# Editing a minibinder against a putative pre-16S rRNA nuclease

The target is a putative pre-16S rRNA nuclease from Bacillota.

Target sequence: MQRKMGIDYGDKRIGIALTDALCIISSPYEVYQNKGIDDAISHIASLVKEYNVCEIAMGLPVNMDGTEGERAILHREIGEKIAIQTGVKVFYIDERLTSAEAEEILISSGVRREKRKELIDKISAQIILQTHIESKRGL

Starting minibinder: LMVLARLAFVAMSDSGETFDQRQEALAKDPEKFLNLVIKRAKKKGASKKLIKKFKKEKELYLKMSKKELKEEKKENQ

This is the structural model for those sequences.
């Protein structure tokens, strides 16, 4: 049974999401504390092995005008390192609206403001992954 | 399925269940698991509009999961 993984890479925290075993819906898995890129990649590689991940969707922080700045270039570099380490293809997902979408969902679901900050990182990775798997299905 | 995925997480976030436990429950009996999500979402104050949308996505998930299981079985034969 193969799963897909979503990654929201941040300087301090990394949001990680996984699909169900049929790759139909995504669920938040973890918010990992970023201790440096080598540690982060090693952690991600261990999860790829543990959950038999066949594909990774990584958020790409594109500028609002659609151009790729230094952050987006860094994320592509990180994603390439992950692909080399794991042997798994990495797809890049435009995340311009992901943070606002995550907060809107938490507000509409009744989550209190103080808890929303903690959950946004988890939800962001889930949104990235769900967007990816639905785009491949043409939904 | 964005509503389904997000609401399931929010509804189940305080249960103490692990990712693995939720995944096992979903795989064993998806309809039962998704109905539990609906029940807990109602208790947390989810609107009727949101619940109605979730129910539509629940039926879509059940249909897709049956299709995926058929295709997986054919690939393994």
């Amino acid at each position: 049974m193969q799963r897909k993984m979503g990654i929201d890479y941040g300087d301090k925290r990394i949001g990680i999401a996984l699909t169900d075993a049929l790759c139909i819906i995504s669920s938040p898995y973890e918010v990992y504390q970023n201790k440096g890129i080598d540690d982060a990649i090693s952690h991600i590689a261990s999860l790829v092995k543990e959950y038999n991940v066949c594909e990774i969707a990584m958020g790409l922080p594109v500028n609002m005008d659609g151009t790729e700045g230094e952050r987006a270039i860094l994320h592509r570099e990180i994603g390439e390192k992950i692909a080399i380490q794991t042997g798994v293809k990495v797809f890049y997902i435009d995340e311009r609206l992901t943070s606002a979408e995550a907060e809107e969902i938490l507000i509409s679901s009744g989550v209190r403001r103080e808890k929303r900050k903690e959950l946004i990182d988890k939800i962001s990775a889930q949104i990235i992954l769900q967007t990816h798997i639905e785009s491949k299905r043409g939904l | 399925l964005m509503v389904l995925a997000r609401l399931a997480f929010v509804a189940m976030s305080d249960s103490g269940e692990t990712f693995d436990q939720r995944q096992e429950a979903l795989a064993k009996d998806p309809e039962k698991f998704l109905n539990l999500v609906i029940k807990r979402a109602k208790k947390k104050g989810a609107s009727k509009k949101l619940i109605k949308k979730f129910k539509k996505e629940k039926e879509l998930y059940l249909k897709m999961s049956k299709k995926e299981l058929k295709e997986e079985k054919k690939e393994n034969q």

Every structure and outcome here was computed, and none rests on a binding measurement.

## The aromatic contacts and the positions around the interface

The first mutant changed binder Phe19 to Tyr and Tyr61 to Trp. Phe19, in helix 2, lay against target Leu18, Ser27, Tyr29 and Tyr51. Tyr61, in helix 4, hydrogen-bonded to target Asp20 and rested on Ile24 and Ile25. The mutant ranked lower than its parent, the starting design, and could not be placed reliably on the target. Either enlarged ring may have fitted poorly.

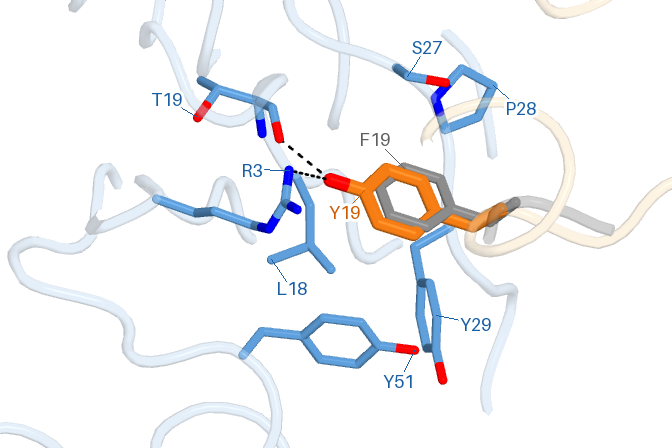
Phe19 to Tyr near target Leu18, Ser27, Tyr29 and Tyr51, with the old side chain gray, the new one orange and target residues blue. Throughout, dashed lines are the polar contacts of just the one model drawn; the text follows the consensus of the predictions, so the two can differ.

Lys58 to Met altered a helix 4 residue with no lasting target contact. The edit was predicted to be neutral, and the parent was kept. Met made no contact either. Elsewhere, binder Met2 lost target Thr131 and binder Arg6 lost target Glu101, at no apparent cost.

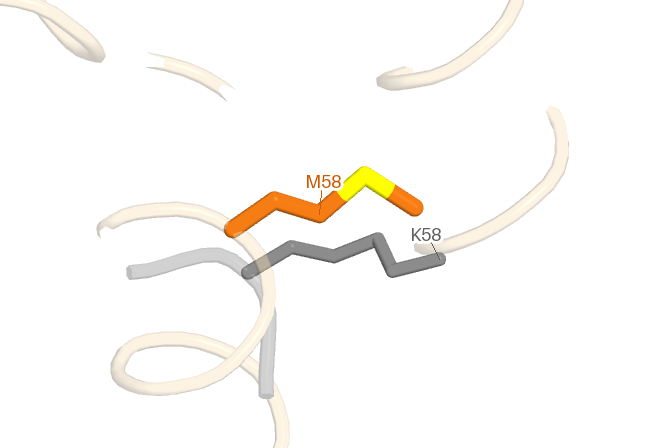
Lys58 to Met, with no target residue close enough to draw.

In helix 3, Leu36 to Glu put a charge at another position without a steady partner on the target. The ranking barely moved, probably because Glu also stayed clear of the interface.

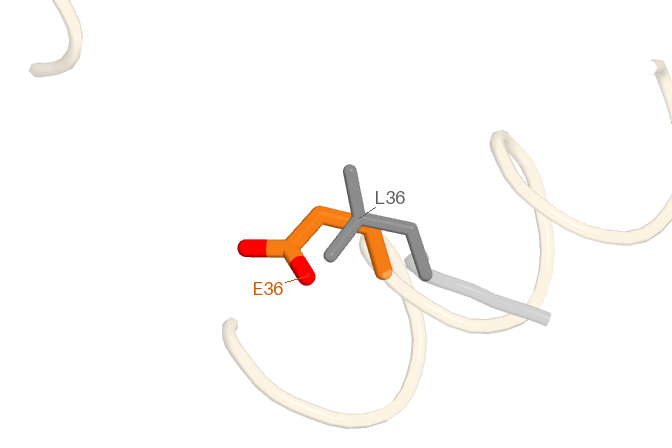
Leu36 to Glu, with no target residue in range.

Ser13 to Glu, in helix 1, was combined with Lys58 to Met. Neither old residue consistently touched the target. Predicted affinity was essentially unchanged, and neither edit was retained. Glu13 did form a salt bridge with target Lys115 and lean on Leu119, so a plausible new contact need not improve a design.

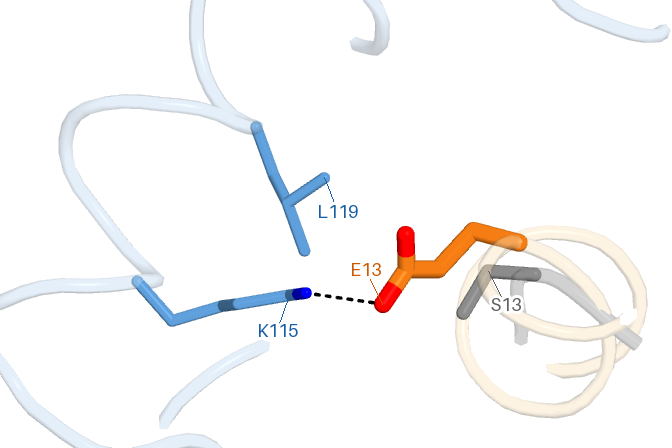
Ser13 to Glu beside target Lys115 and Leu119.

Thr18 to Ser removed a methyl group from a binder loop residue with no regular target contact. This mutant ranked level with the parent. Ser was likewise unengaged, which suggests that the interface had no use for the methyl.

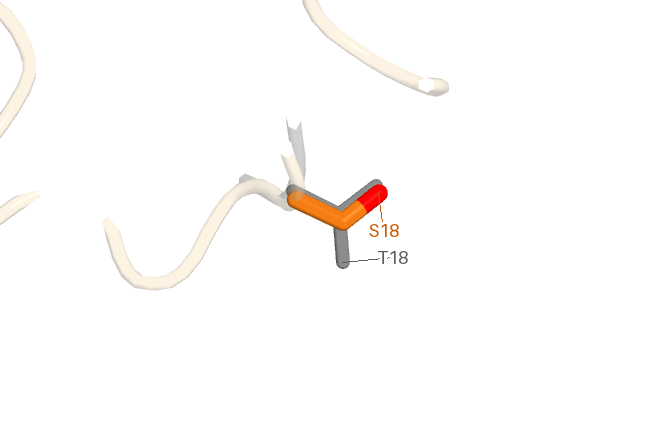
Thr18 to Ser, with no target residue nearby to show.

## The start of helix 1 and the helix 2 face

Met2 to Asp replaced a helix 1 side chain that rested on target Gln130 and Thr131. The calculation neither favored nor disfavored it. Asp gave up those contacts and sat near the like charge of target Glu134, while binder Arg6 stopped packing against Glu101. Such tolerance suggests that Met2 contributed little.

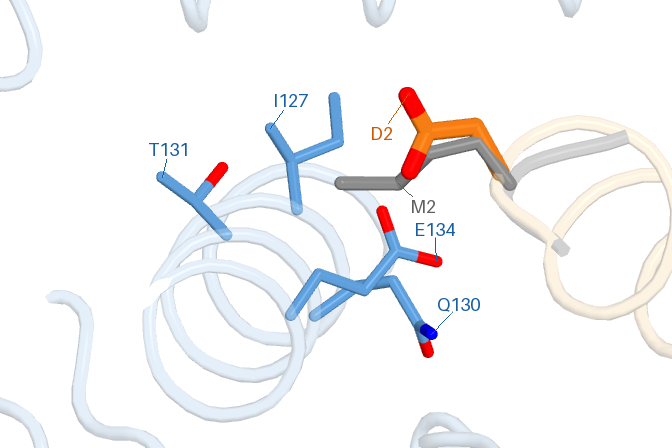
Asp in place of Met2, near target Gln130, Thr131 and Glu134.

Phe19 to Val shrank the side chain lying on target Leu18, Ser27, Tyr29 and Tyr51. Predicted affinity decreased sharply, and no dependable binding pose emerged. A short, branched side chain probably could not cover the surface that the flat ring had spanned.

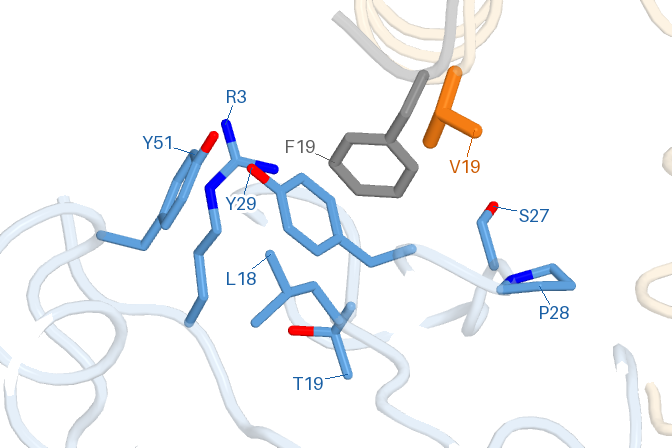
Phe19 to Val among target Leu18, Ser27, Tyr29 and Tyr51.

The next mutant paired Phe19 to Ile, on that same patch, with Glu72 to Lys in helix 4, where Glu only grazed target Met1 and Leu22. It was a poorer predicted binder. Ile19 kept target Ser27 and Tyr29 but lost Leu18 and Tyr51, while Lys72 settled against Leu22. Reduced coverage at position 19 is the likely cause, although the edits were not separated.

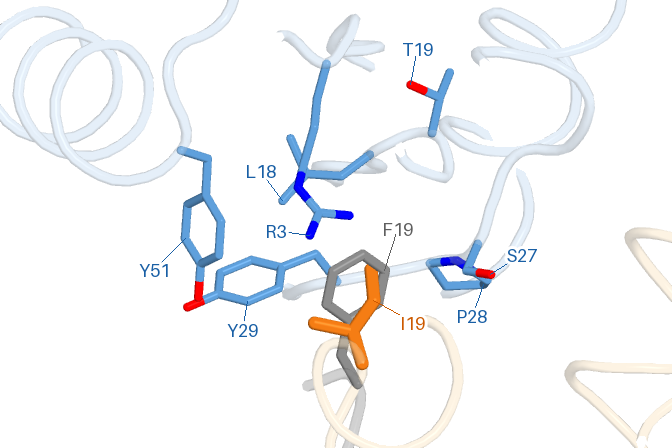
Phe19 to Ile, shown with target Leu18, Ser27, Tyr29 and Tyr51.

Met2 to Leu offered target Gln130 and Thr131 a branched hydrophobic neighbor in place of a flexible one. The predicted effect was neutral. Leu held on to Gln130 alone, again implying that Met's contact with Thr131 was dispensable.

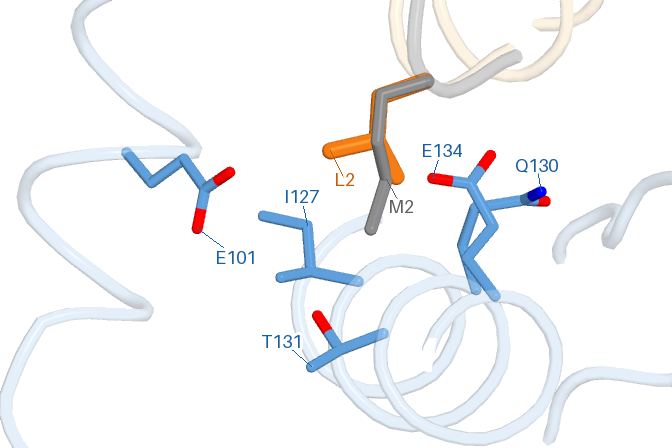
Met2 to Leu near target Gln130, Thr131 and Glu134.

Met2 to Ile was then combined with Phe19 to Leu, changing both the Gln130 and Thr131 contact and the ring beside target Tyr29 and Tyr51. The calculation strongly disfavored the pair and left its placement uncertain. Since position 2 had tolerated other edits, suspicion fell on the missing ring.

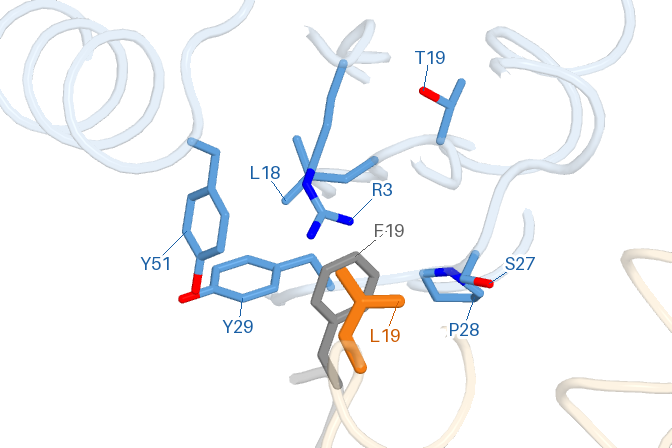
Phe19 to Leu facing target Leu18, Tyr29 and Tyr51.

## The hydrogen bonds to Arg3, Asp20 and Gln126

Gln23 to Tyr and Tyr61 to Val altered both binder residues that touched target Asp20. Gln23, in helix 2, packed against it and hydrogen-bonded to target Arg3. Tyr61 hydrogen-bonded to it and covered Ile24 and Ile25. This mutant ranked far lower, with no trustworthy model of the complex. Val cannot make a side-chain hydrogen bond, and Tyr may have been too bulky at position 23, but the blame cannot be divided.

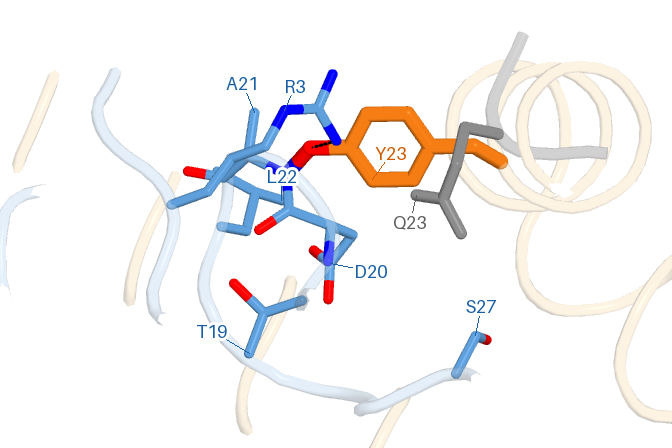
Gln23 to Tyr next to target Arg3 and Asp20.

Another mutant joined Ala5 to Val with Phe19 to Leu. Ala5, in helix 1, touched target Gln130 and made a backbone hydrogen bond to Gln126, while Phe19 occupied its usual patch around Tyr29. The combination was predicted to be highly deleterious, and no convincing pose was found. Val may have crowded the helix, but loss of the ring could have been enough.

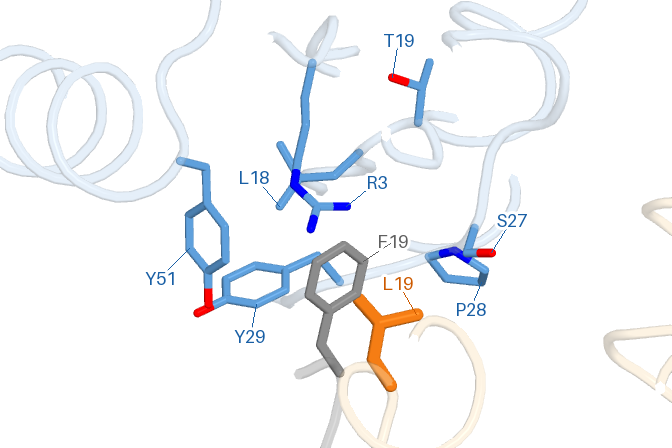
Leu replacing Phe19 near target Leu18, Ser27, Tyr29 and Tyr51.

## The helix 1 face and its neighbors in helices 2 and 4

Met2 to Phe brought an aromatic ring to the position touching target Gln130 and Thr131. Predicted affinity increased, and this mutant became the parent. Phe2 packed against Gln130 and Glu134 and made a backbone hydrogen bond to Glu134, while binder Leu1 lost its own. A broad ring may lie across these long polar side chains better than Met, Leu or Asp.

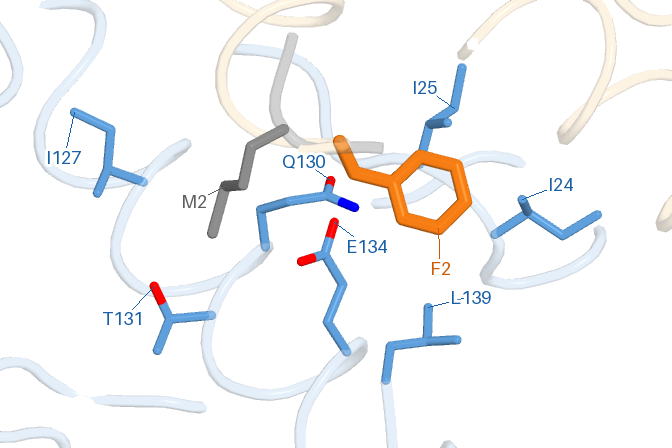
Met2 to Phe beside target Gln130, Thr131 and Glu134.

Phe19 to Leu was next made alone, removing the ring that touched target Leu18, Tyr29 and Tyr51 in the new parent. The mutant was a much poorer predicted binder and had no reliable pose. This edit could therefore account for both earlier double mutants containing it. Hydrophobicity alone seemed insufficient here, with the size and flatness of Phe probably mattering too.

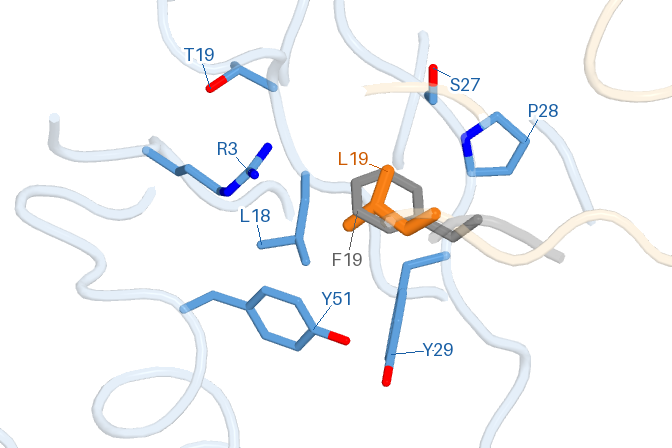
Phe19 to Leu, with target Leu18, Tyr29 and Tyr51 around it.

Arg6 to Ile changed a helix 1 residue that had initially touched target Ile105 and formed a salt bridge with Glu101, but in this parent only brushed Gln126. The edit was predicted to be beneficial and was carried forward. Ile6 nestled against target Ala102, Ile105 and Ile123, a nonpolar patch that likely suits it better than a long charged side chain. Binder Val3 also gained target Ile105, Leu26 regained Ile25, and Leu1 recovered its backbone hydrogen bond to Glu134.

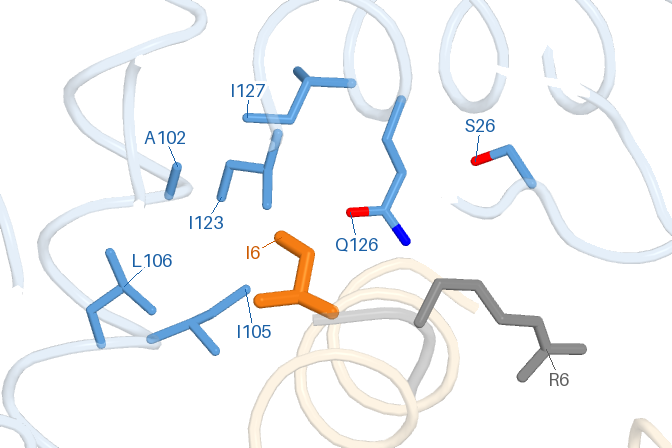
Arg6 to Ile among target Ala102, Ile105 and Ile123.

Leu7 to Phe enlarged the adjacent residue, which made only glancing contact with target Ser109. The mutant ranked lower and was dropped. Phe7 found no steady partner. Binder Tyr61 gained packing against target Asp20, but Leu1 and Leu4 lost target Ile25, and Phe2 lost Thr131. The extra bulk may have shifted the start of helix 1.

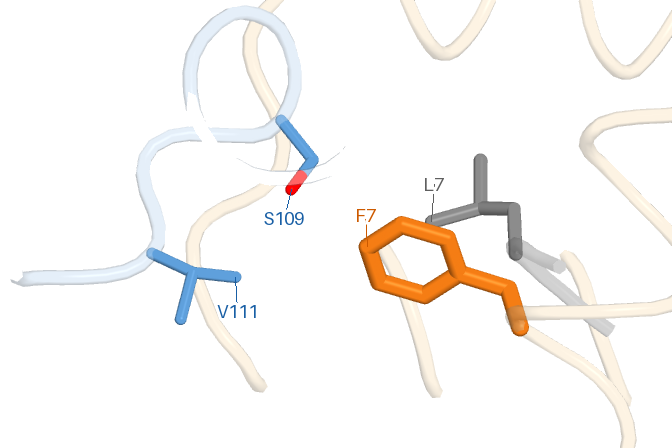
Leu7 to Phe near target Ser109 and Val111.

Phe2 to Lys came with Leu69 to Tyr. In the parent, Phe2 touched target Gln130, Thr131 and Glu134, and Leu69, in helix 4, rested on target Leu22. Predicted affinity held about steady, so the parent stayed. Lys2 packed against Gln130 and Thr131, hydrogen-bonded to Thr131 and formed a salt bridge with target Glu101. Tyr69 kept Leu22, and binder Ile6 reached target Ile127. The new polar contacts may have made up for the lost ring, though Tyr69 could also have contributed.

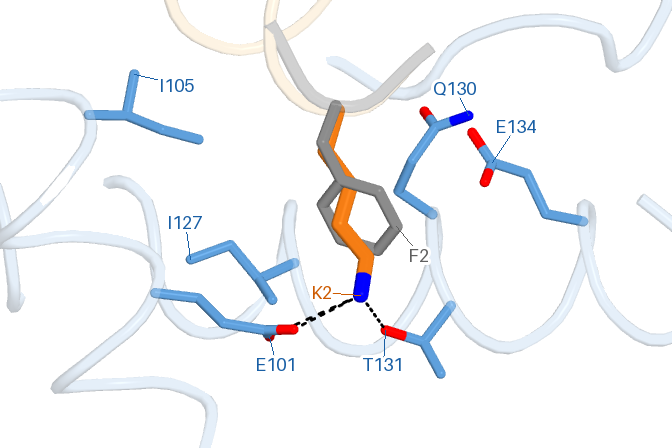
Phe2 to Lys with target Glu101, Gln130, Thr131 and Glu134.

Ser13 to Glu returned, this time with Glu72 to Tyr. Ser13 had no stable target contact, and Glu72 now lay against target Met1. The calculation favored this mutant, and both edits were kept. Glu13 again paired with target Lys115 and touched Leu119, Tyr72 stayed on Met1, and binder Asp20 gained packing against target Tyr51. The salt bridge may have helped, as may a ring against methionine. However, Glu13 had been part of a neutral mutant earlier and neither edit was made alone, so neither can claim the gain.

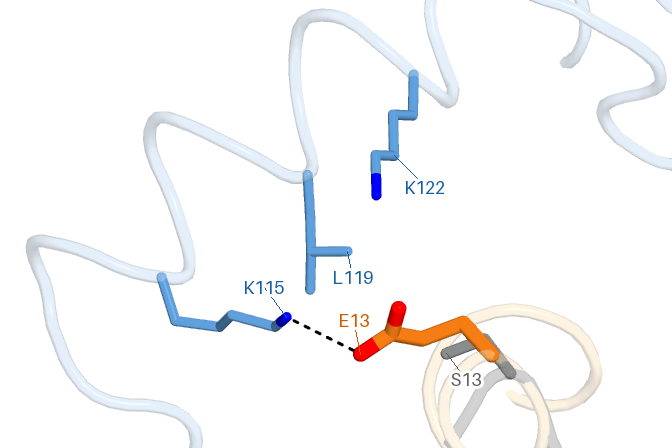
Ser13 to Glu near target Lys115, Leu119 and Lys122.

## The complete interface

That last mutant was the best design, carrying Met2 to Phe, Arg6 to Ile, Ser13 to Glu and Glu72 to Tyr. It ranked far higher than the starting design, and its interface was predicted with confidence.

Final minibinder: LFVLAILAFVAMEDSGETFDQRQEALAKDPEKFLNLVIKRAKKKGASKKLIKKFKKEKELYLKMSKKELKEYKKENQ

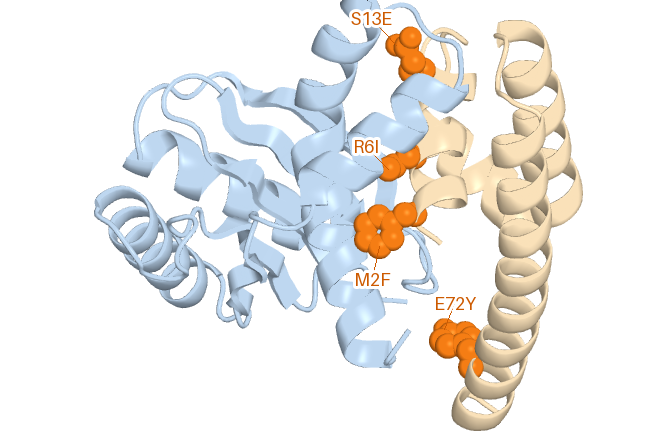
The final complex, with the target pale blue, the binder pale orange and side chains that differ from the start as orange spheres.

The predictions favor keeping Phe at binder position 19, against target Leu18, Ser27, Tyr29 and Tyr51. Every mutant that replaced it ranked lower, and Val or Leu alone was very costly. They also favor retaining Gln23 and Tyr61 for their hydrogen bonds to target Arg3 and Asp20, although these were only changed in combinations.

Along helix 1, the calculations favor a branched hydrophobic residue such as Ile at position 6, facing target Ala102, Ile105 and Ile123. Position 2, beside target Gln130 and Glu134, is more permissive: Phe improved on Met, and Lys matched Phe when accompanied by Tyr69. Glu13 near target Lys115 and Tyr72 on target Met1 are favored as a pair. The edits at positions 18, 36 and 58, which lack target contacts, offered no predicted gain. The changes to avoid are a bulky ring at position 7 and, above all, loss of the ring at position 19.